Mutating a nanobody against a Nocardia anti-sigma factor antagonist

The target is an anti-sigma factor antagonist from Nocardia, possibly a single domain of it: MNNRPDETRSPAADDPAADLCRRLDAVSESAGQVIVLHARGEIDAYTLPRWRSLLESAVPESAEGGHLVVDLDEVTFLSVRAVMVLTDLAQHLDRRGIGMHLADGRAATTIARVIDLAGMTEWISIHRDVATALAATAGPRSDT

The starting nanobody, numbered sequentially along its chain, was: EVQLVESGGGLVQAGGSLRLSCVASGIDISDDELAWYRQPPGNERDWVATIYEEYTLYADSVKGRFTVSRDNAKNTLYLQMNSLEPEDTATYYCWDEETSIWGQGTLVTVSS

Co-folded model of the target and the binder:
């Protein structure tokens, strides 16, 4: 998963802010009350402040109801600590009526195990890809 | 100054056991997220096991055979490897998430 020893690292000493952006970035898109955050890179203690910032920016403070889909398909490393940030956010979003979904076909079993062990399966839905996550947001309560 | 040093690797017959140690110096790894990775010859580094707080997590290929643990008093991470298979042959690395520091690795060779 992570090959940091003996790898040439990015030039962090030259510009730490640019190095953080190379290590972890995300783009968001929205359709109706669904926001999809597409993350890429590595999420660990070094990038954790950026992870928090990207998550906070994805969902406006005024937003109520709807869904957040976090697409992890291009994330090459996700620490347990970083998953715990997602669990904290999921609880806050739930109080605003916003459901959290994760999409990750590679590490779904690892992430699912962390979420299960943390007792968070009621708060976070895990899917193999974004398409499956979006299907789950398609109004299950009104589309019976 | 800040180092993770693995030890305990070696040559072992299939079905055997080894215990790997990773001793940290220059930092206190108590309460850190810690992990073991392995790099089989000619292949990419694969995740093996992680320990963080009360959570222990294992790759499917090692679940039930390997146990990760730590001794905070000794500033040491352990990997107990049982029922070893030739496919477990690799250089094993410890990793500290808090500092992003890797050890230099210890070689485990499992012969048939």
């Amino acid at each position: 998963m992570n090959n940091r020893p003996d790898e040439t690292r990015s030039p962090a000493a030259d510009d730490p802010a640019a190095d953080l952006c190379r290590r972890l970035d995300a783009v968001s898109e929205s359709a109706g009350q669904v926001i999809v955050l597409h993350a890429r890179g590595e999420i660990d203690a070094y990038t954790l402040p950026r992870w928090r910032s990207l998550l906070e920016s994805a969902v406006p403070e005024s937003a109520e109801g709807g869904h957040l889909v976090v697409d992890l398909d291009e994330v090459t490393f996700l620490s347990v600590r970083a998953v715990m940030v997602l669990t904290d956010l999921a609880q806050h979003l739930d109080r605003r009526g916003i459901g959290m979904h994760l999409a990750d076909g590679r590490a779904a079993t690892t992430i699912a195990r962390v979420i299960d062990l943390a007792g968070m399966t009621e708060w976070i839905s895990i899917h193999r890809d974004v398409a499956t996550a979006l299907a789950a947001t398609a109004g299950p309560r009104s589309d019976t | 100054e800040v180092q993770l040093v693995e030890s305990g690797g070696g040559l072992v017959q299939a079905g055997g056991s080894l215990r790997l140690s990773c001793v940290a110096s220059g930092i206190d790894i108590s309460d850190d997220e810690l992990a073991w990775y392995r790099q089989p010859p000619g292949n990419e580094r694969d995740w093996v096991a992680t320990i963080y707080e009360e959570y222990t997590l294992y790759a499917d290929s090692v679940k039930g055979r390997f146990t990760v643990s730590r001794d905070n008093a000794k500033n040491t991470l352990y990997l107990q490897m049982n029922s070893l298979e030739p496919e477990d042959t690799a250089t094993y690395y410890c990793w500290d998430e808090e500092t992003s520091i890797w050890g230099q690795g210890t070689l485990v060779t499992v012969s048939s």

All structures and changes in binding described here are computational predictions, not experimental observations.

The first mutant combined L57S in the nanobody's CDR2 with E97N and S100P in CDR3. L57 had rested against the target's R113 and V114, and S100 had hydrogen-bonded to target R4. E97 had lain against target D44, A45 and S79, with hydrogen bonds to S79 and the A45 backbone and a salt bridge to R81. The mutant came out far behind the starting design in the prediction. It could not be placed reliably on the target, and no single mutation can be blamed.

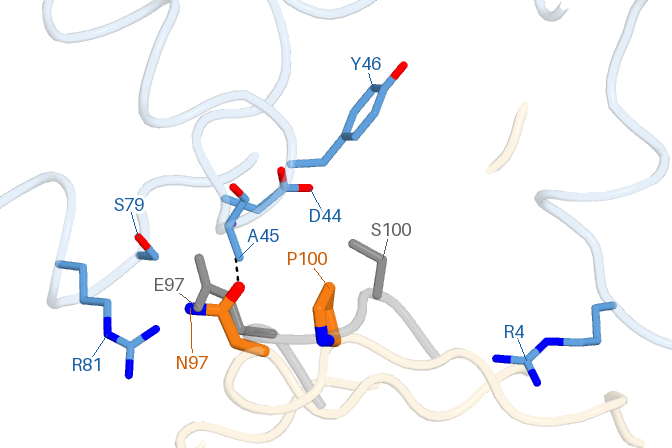
E97N and S100P near target R4, D44, A45, S79 and R81, with old side chains in gray, new ones in orange and target residues in blue. Throughout, dashed lines are the polar contacts of just the one model drawn; the text follows the consensus of the predictions, so the two can differ.

E33F changed a CDR1 glutamate that touched the target's S79 and V80 and hydrogen-bonded to the backbone of V80 and R81. Predicted binding was much weaker, and the pose became uncertain. A carboxylate can accept hydrogen bonds from backbone NH groups, so a bulky ring without that ability probably removed an anchor.

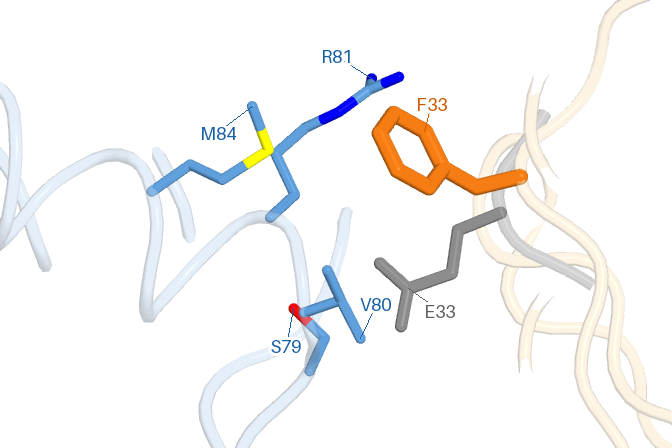
E33F beside target S79, V80, R81 and M84.

Y52L replaced a CDR2 tyrosine lying against the target's V80 and R81. This mutant was predicted to bind more tightly and became the running best. Leucine kept both neighbors. Elsewhere, the nanobody's D31 gained a backbone hydrogen bond to target R81 and its Y37 reached target N3 and R4, while E97 lost its salt bridge. The smaller hydrophobic side chain may have let the surfaces settle together better.

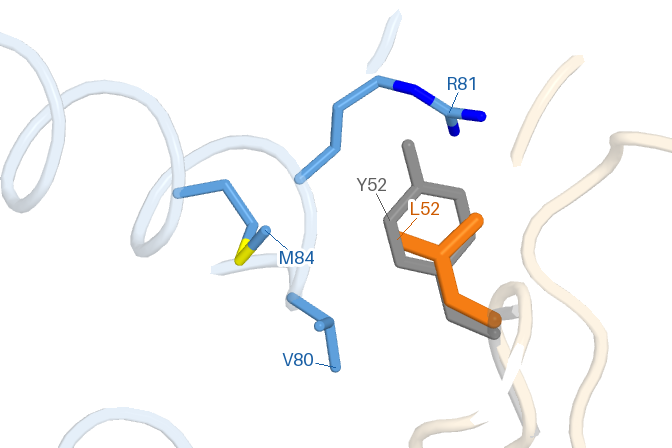
Y52L with target V80, R81 and M84.

Next came E97Q. The nanobody's E97 now touched target D44, A45, F77 and S79 and hydrogen-bonded to the A45 backbone, its negative charge close to that of D44. The prediction put the mutant far behind the running best. Glutamine kept the hydrogen bond but lost F77, and the nanobody's Y37 lost contact with target N3 and P5. Removing a likely repulsion was evidently not enough, perhaps because a charged carboxylate holds the backbone more firmly than an amide does.

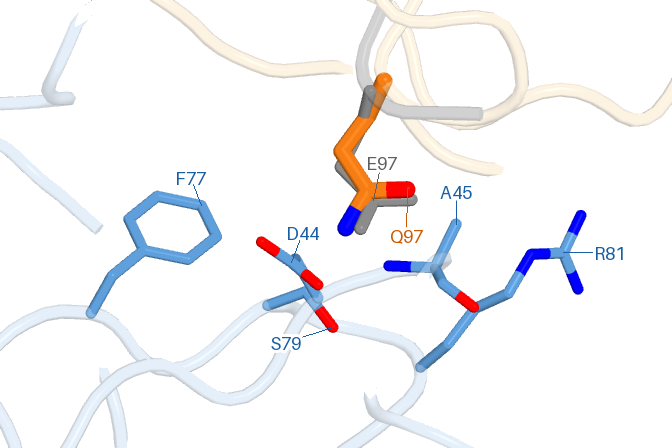
E97Q among target D44, A45, F77, S79 and R81.

Y55G and T56Q in CDR2 were tried with W95S in CDR3. Y55 had covered the target's M84, L117 and A118, T56 had grazed L117, and W95 had sat against P5 and F77. The mutant was predicted to bind far more weakly, with no dependable pose. Losing two aromatic side chains plausibly stripped away too much hydrophobic contact, though the mutations were not tested separately.

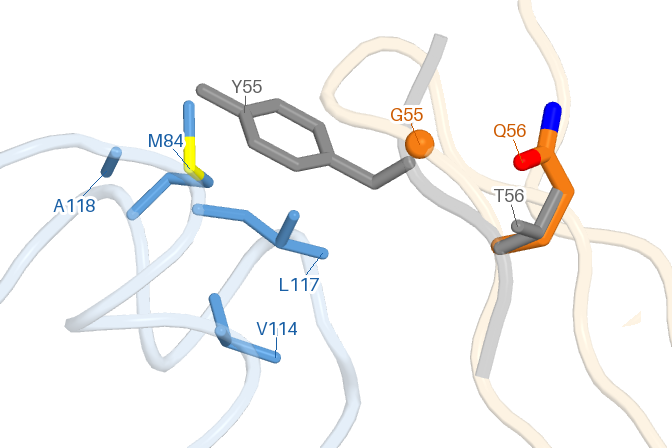
Y55G and T56Q, laid onto the earlier design's pose, near target M84, V114, L117 and A118.

Another mutant brought together Y55I, E98D and S100N. Y55 still lay over target M84, L117 and A118, while in CDR3, E98 formed a salt bridge with target R81 and S100 brushed T8 and R9. It came out ahead in the prediction, and all three mutations were carried forward. I55 touched target V80, M84 and L117, D98 kept the salt bridge, and N100 had no consistent partner. Isoleucine seems well suited to that hydrophobic patch, but the gain belongs to the combination.

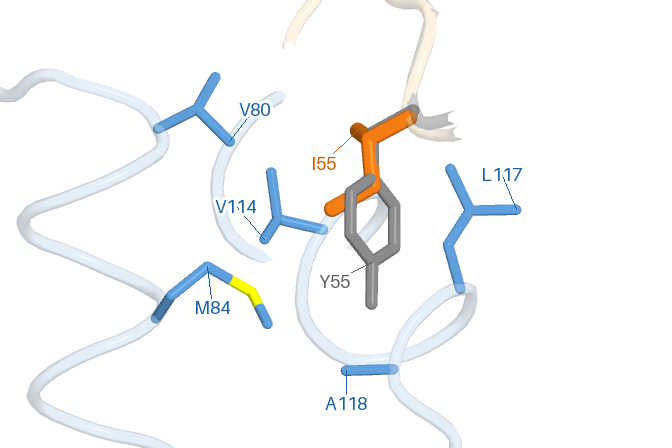
Y55I facing target V80, M84, V114, L117 and A118.

I55P, Y58F and E97S followed. I55 had contacted the target's V80, M84 and L117, and E97 had held the A45 backbone beside D44, F77 and S79. Y58, in CDR2, had no regular contact. The mutant fell far behind in the prediction and had no trustworthy placement. Proline may have distorted CDR2, or serine may have been too short to do the glutamate's job.

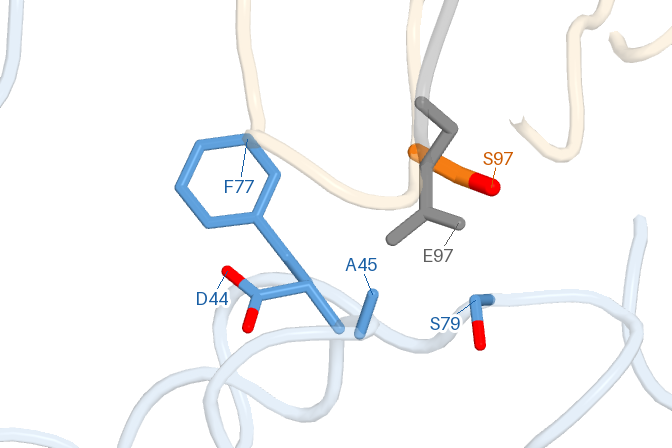
E97S next to target D44, A45, F77 and S79.

L52K altered the leucine that met target V80 and R81. Much weaker binding was predicted, and no clear pose emerged. A positive charge is probably unwelcome between a hydrophobic valine and an arginine that is itself positive.

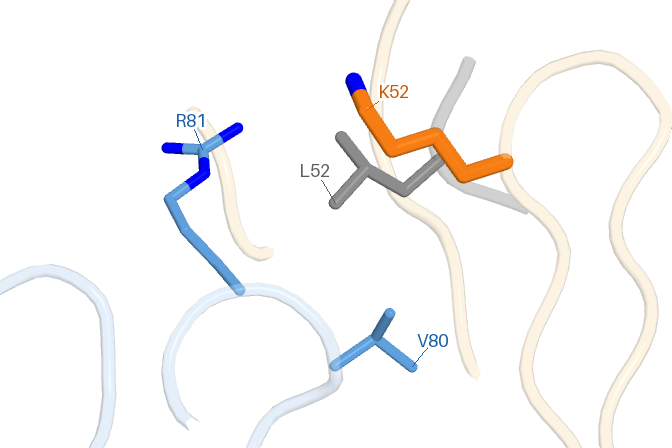
L52K beside target V80 and R81.

T56V swapped a threonine that only skimmed the target's L117. The mutant came out about level in the prediction, and the running best stayed as it was. Valine skimmed L117 too, suggesting that the position is too peripheral for this small change to matter. A salt bridge appeared between the nanobody's R45 and target E7, without evident benefit.

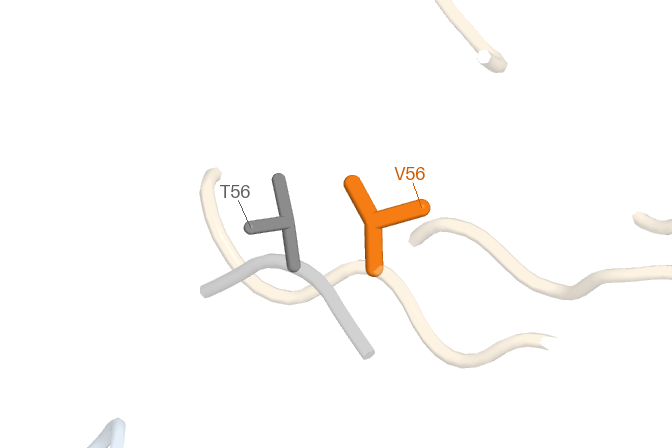
T56V, with no target residue close enough to be drawn.

D31W, Y58R and D98W were made together. D31, in CDR1, had a backbone hydrogen bond to the target's R81, D98 had a salt bridge to the same arginine, and Y58 had no lasting partner. This mutant was predicted to bind much more weakly. W31 kept the hydrogen bond and R58 found no steady contact. W98 traded the salt bridge for contact with target A45, and the nanobody's E97 lost F77. Added bulk or a less negative surface near R81 might be responsible.

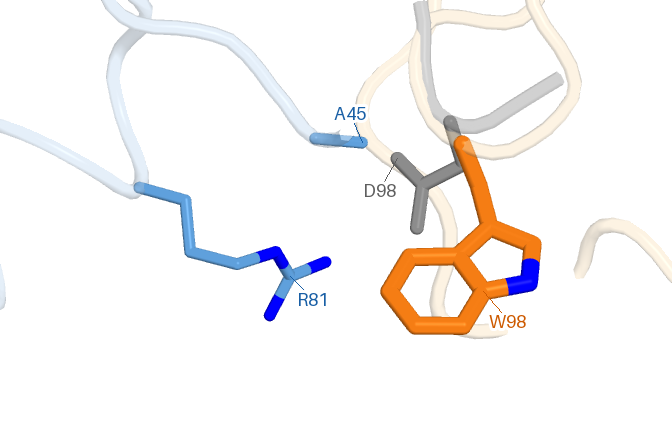
D98W with target A45 and R81.

L57I changed a CDR2 leucine resting on the target's T110, R113 and V114. The prediction placed it ahead, making it the running best. Isoleucine kept R113 and V114, gave up T110, and reached M1 and V80. The two side chains are isomers, so the advantage likely came from shape, with branching nearer the backbone fitting this surface better.

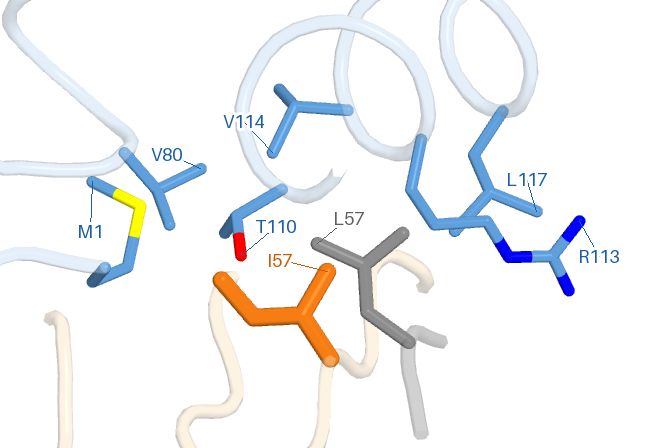
L57I among target M1, V80, T110, R113, V114 and L117.

L52V shortened the side chain lying against target V80 and R81. It came out behind the running best in the prediction. Valine touched the same residues, so the contacts alone do not explain the loss, though it may have filled the space less fully.

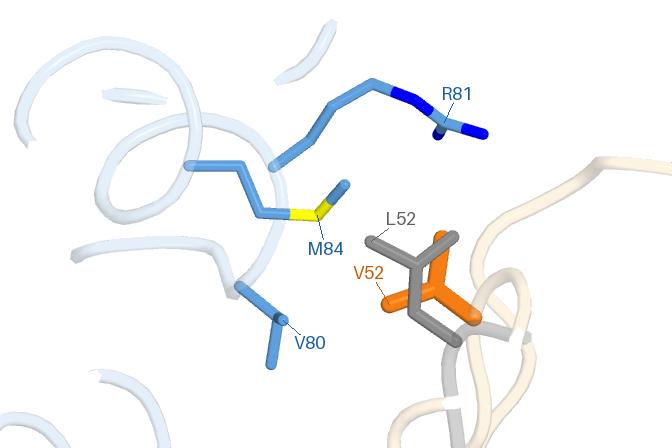
L52V near target V80, R81 and M84.

D98N took the charge off the aspartate that paired with the target's R81. Predicted binding was essentially unchanged, and the mutation was not kept. Asparagine made only glancing contact with A45 and R81. The salt bridge therefore seemed dispensable, and its loss alone probably did not account for the earlier result with D98W.

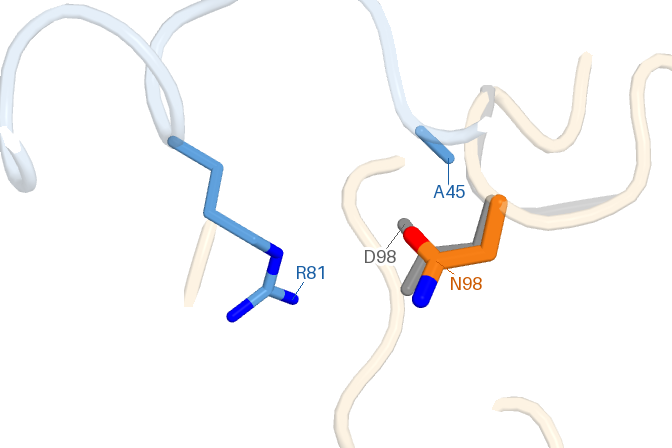
D98N beside target A45 and R81.

E33W, W95D and D98W came as a set. E33 had bonded to the backbone of target V80 and R81, W95 had leaned on P5 and F77, and D98 had paired with R81. The mutant landed far behind in the prediction, without a credible pose. Losing the E33 hydrogen bonds would fit the E33F result, but a charge placed against P5 and F77 or the bulk at 98 could also have contributed.

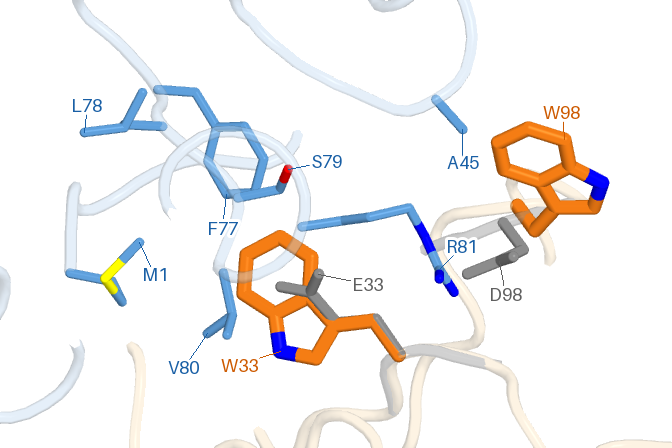
E33W and D98W, laid onto the earlier design's pose, near target A45, F77, S79, V80 and R81.

L52N put a polar side chain of similar size where leucine touched target V80 and R81. It was predicted to bind far more weakly. Asparagine made only faint contact with V80, R81 and M84. The nanobody's E33 shifted contact from target S79 to R81, E53 gained a salt bridge to R81, and E54 reached M84. These gains apparently could not replace a snug hydrophobic fit at 52.

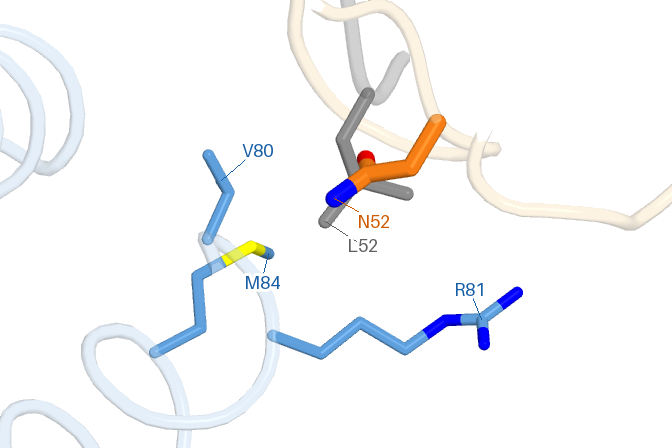
L52N with target V80, R81 and M84.

The best design overall carried Y52L, Y55I, L57I, E98D and S100N. It came out far ahead of the start in the prediction, with a confidently modelled interface. Its sequence was: EVQLVESGGGLVQAGGSLRLSCVASGIDISDDELAWYRQPPGNERDWVATILEEITIYADSVKGRFTVSRDNAKNTLYLQMNSLEPEDTATYYCWDEDTNIWGQGTLVTVSS

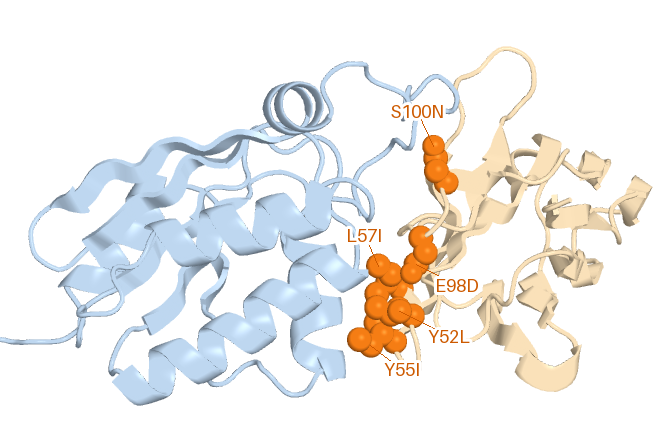
The final complex, with the target in pale blue, the nanobody in pale orange and the side chains that differ from the start as orange spheres.

Against this target, the predictions favor medium-sized aliphatic side chains in CDR2, covering the helical surface of V80, R81, M84, R113, V114 and L117. At nanobody position 52, leucine did better than tyrosine or valine, and much better than lysine or asparagine. Isoleucine was preferred at 57, and also appeared suitable at 55, although it was never tested alone there.

The predictions also favor keeping the nanobody's E33 and E97, which hydrogen-bond to the target backbone at V80 and R81 and at A45, respectively. Even glutamine was a poor substitute at 97. W95, against target P5 and F77, looks worth retaining, though it was only changed alongside other residues. Positions 56 and 98 tolerated conservative swaps. The changes to avoid are a large aromatic at 33, loss of the carboxylate at 97, and a polar or positively charged side chain at 52.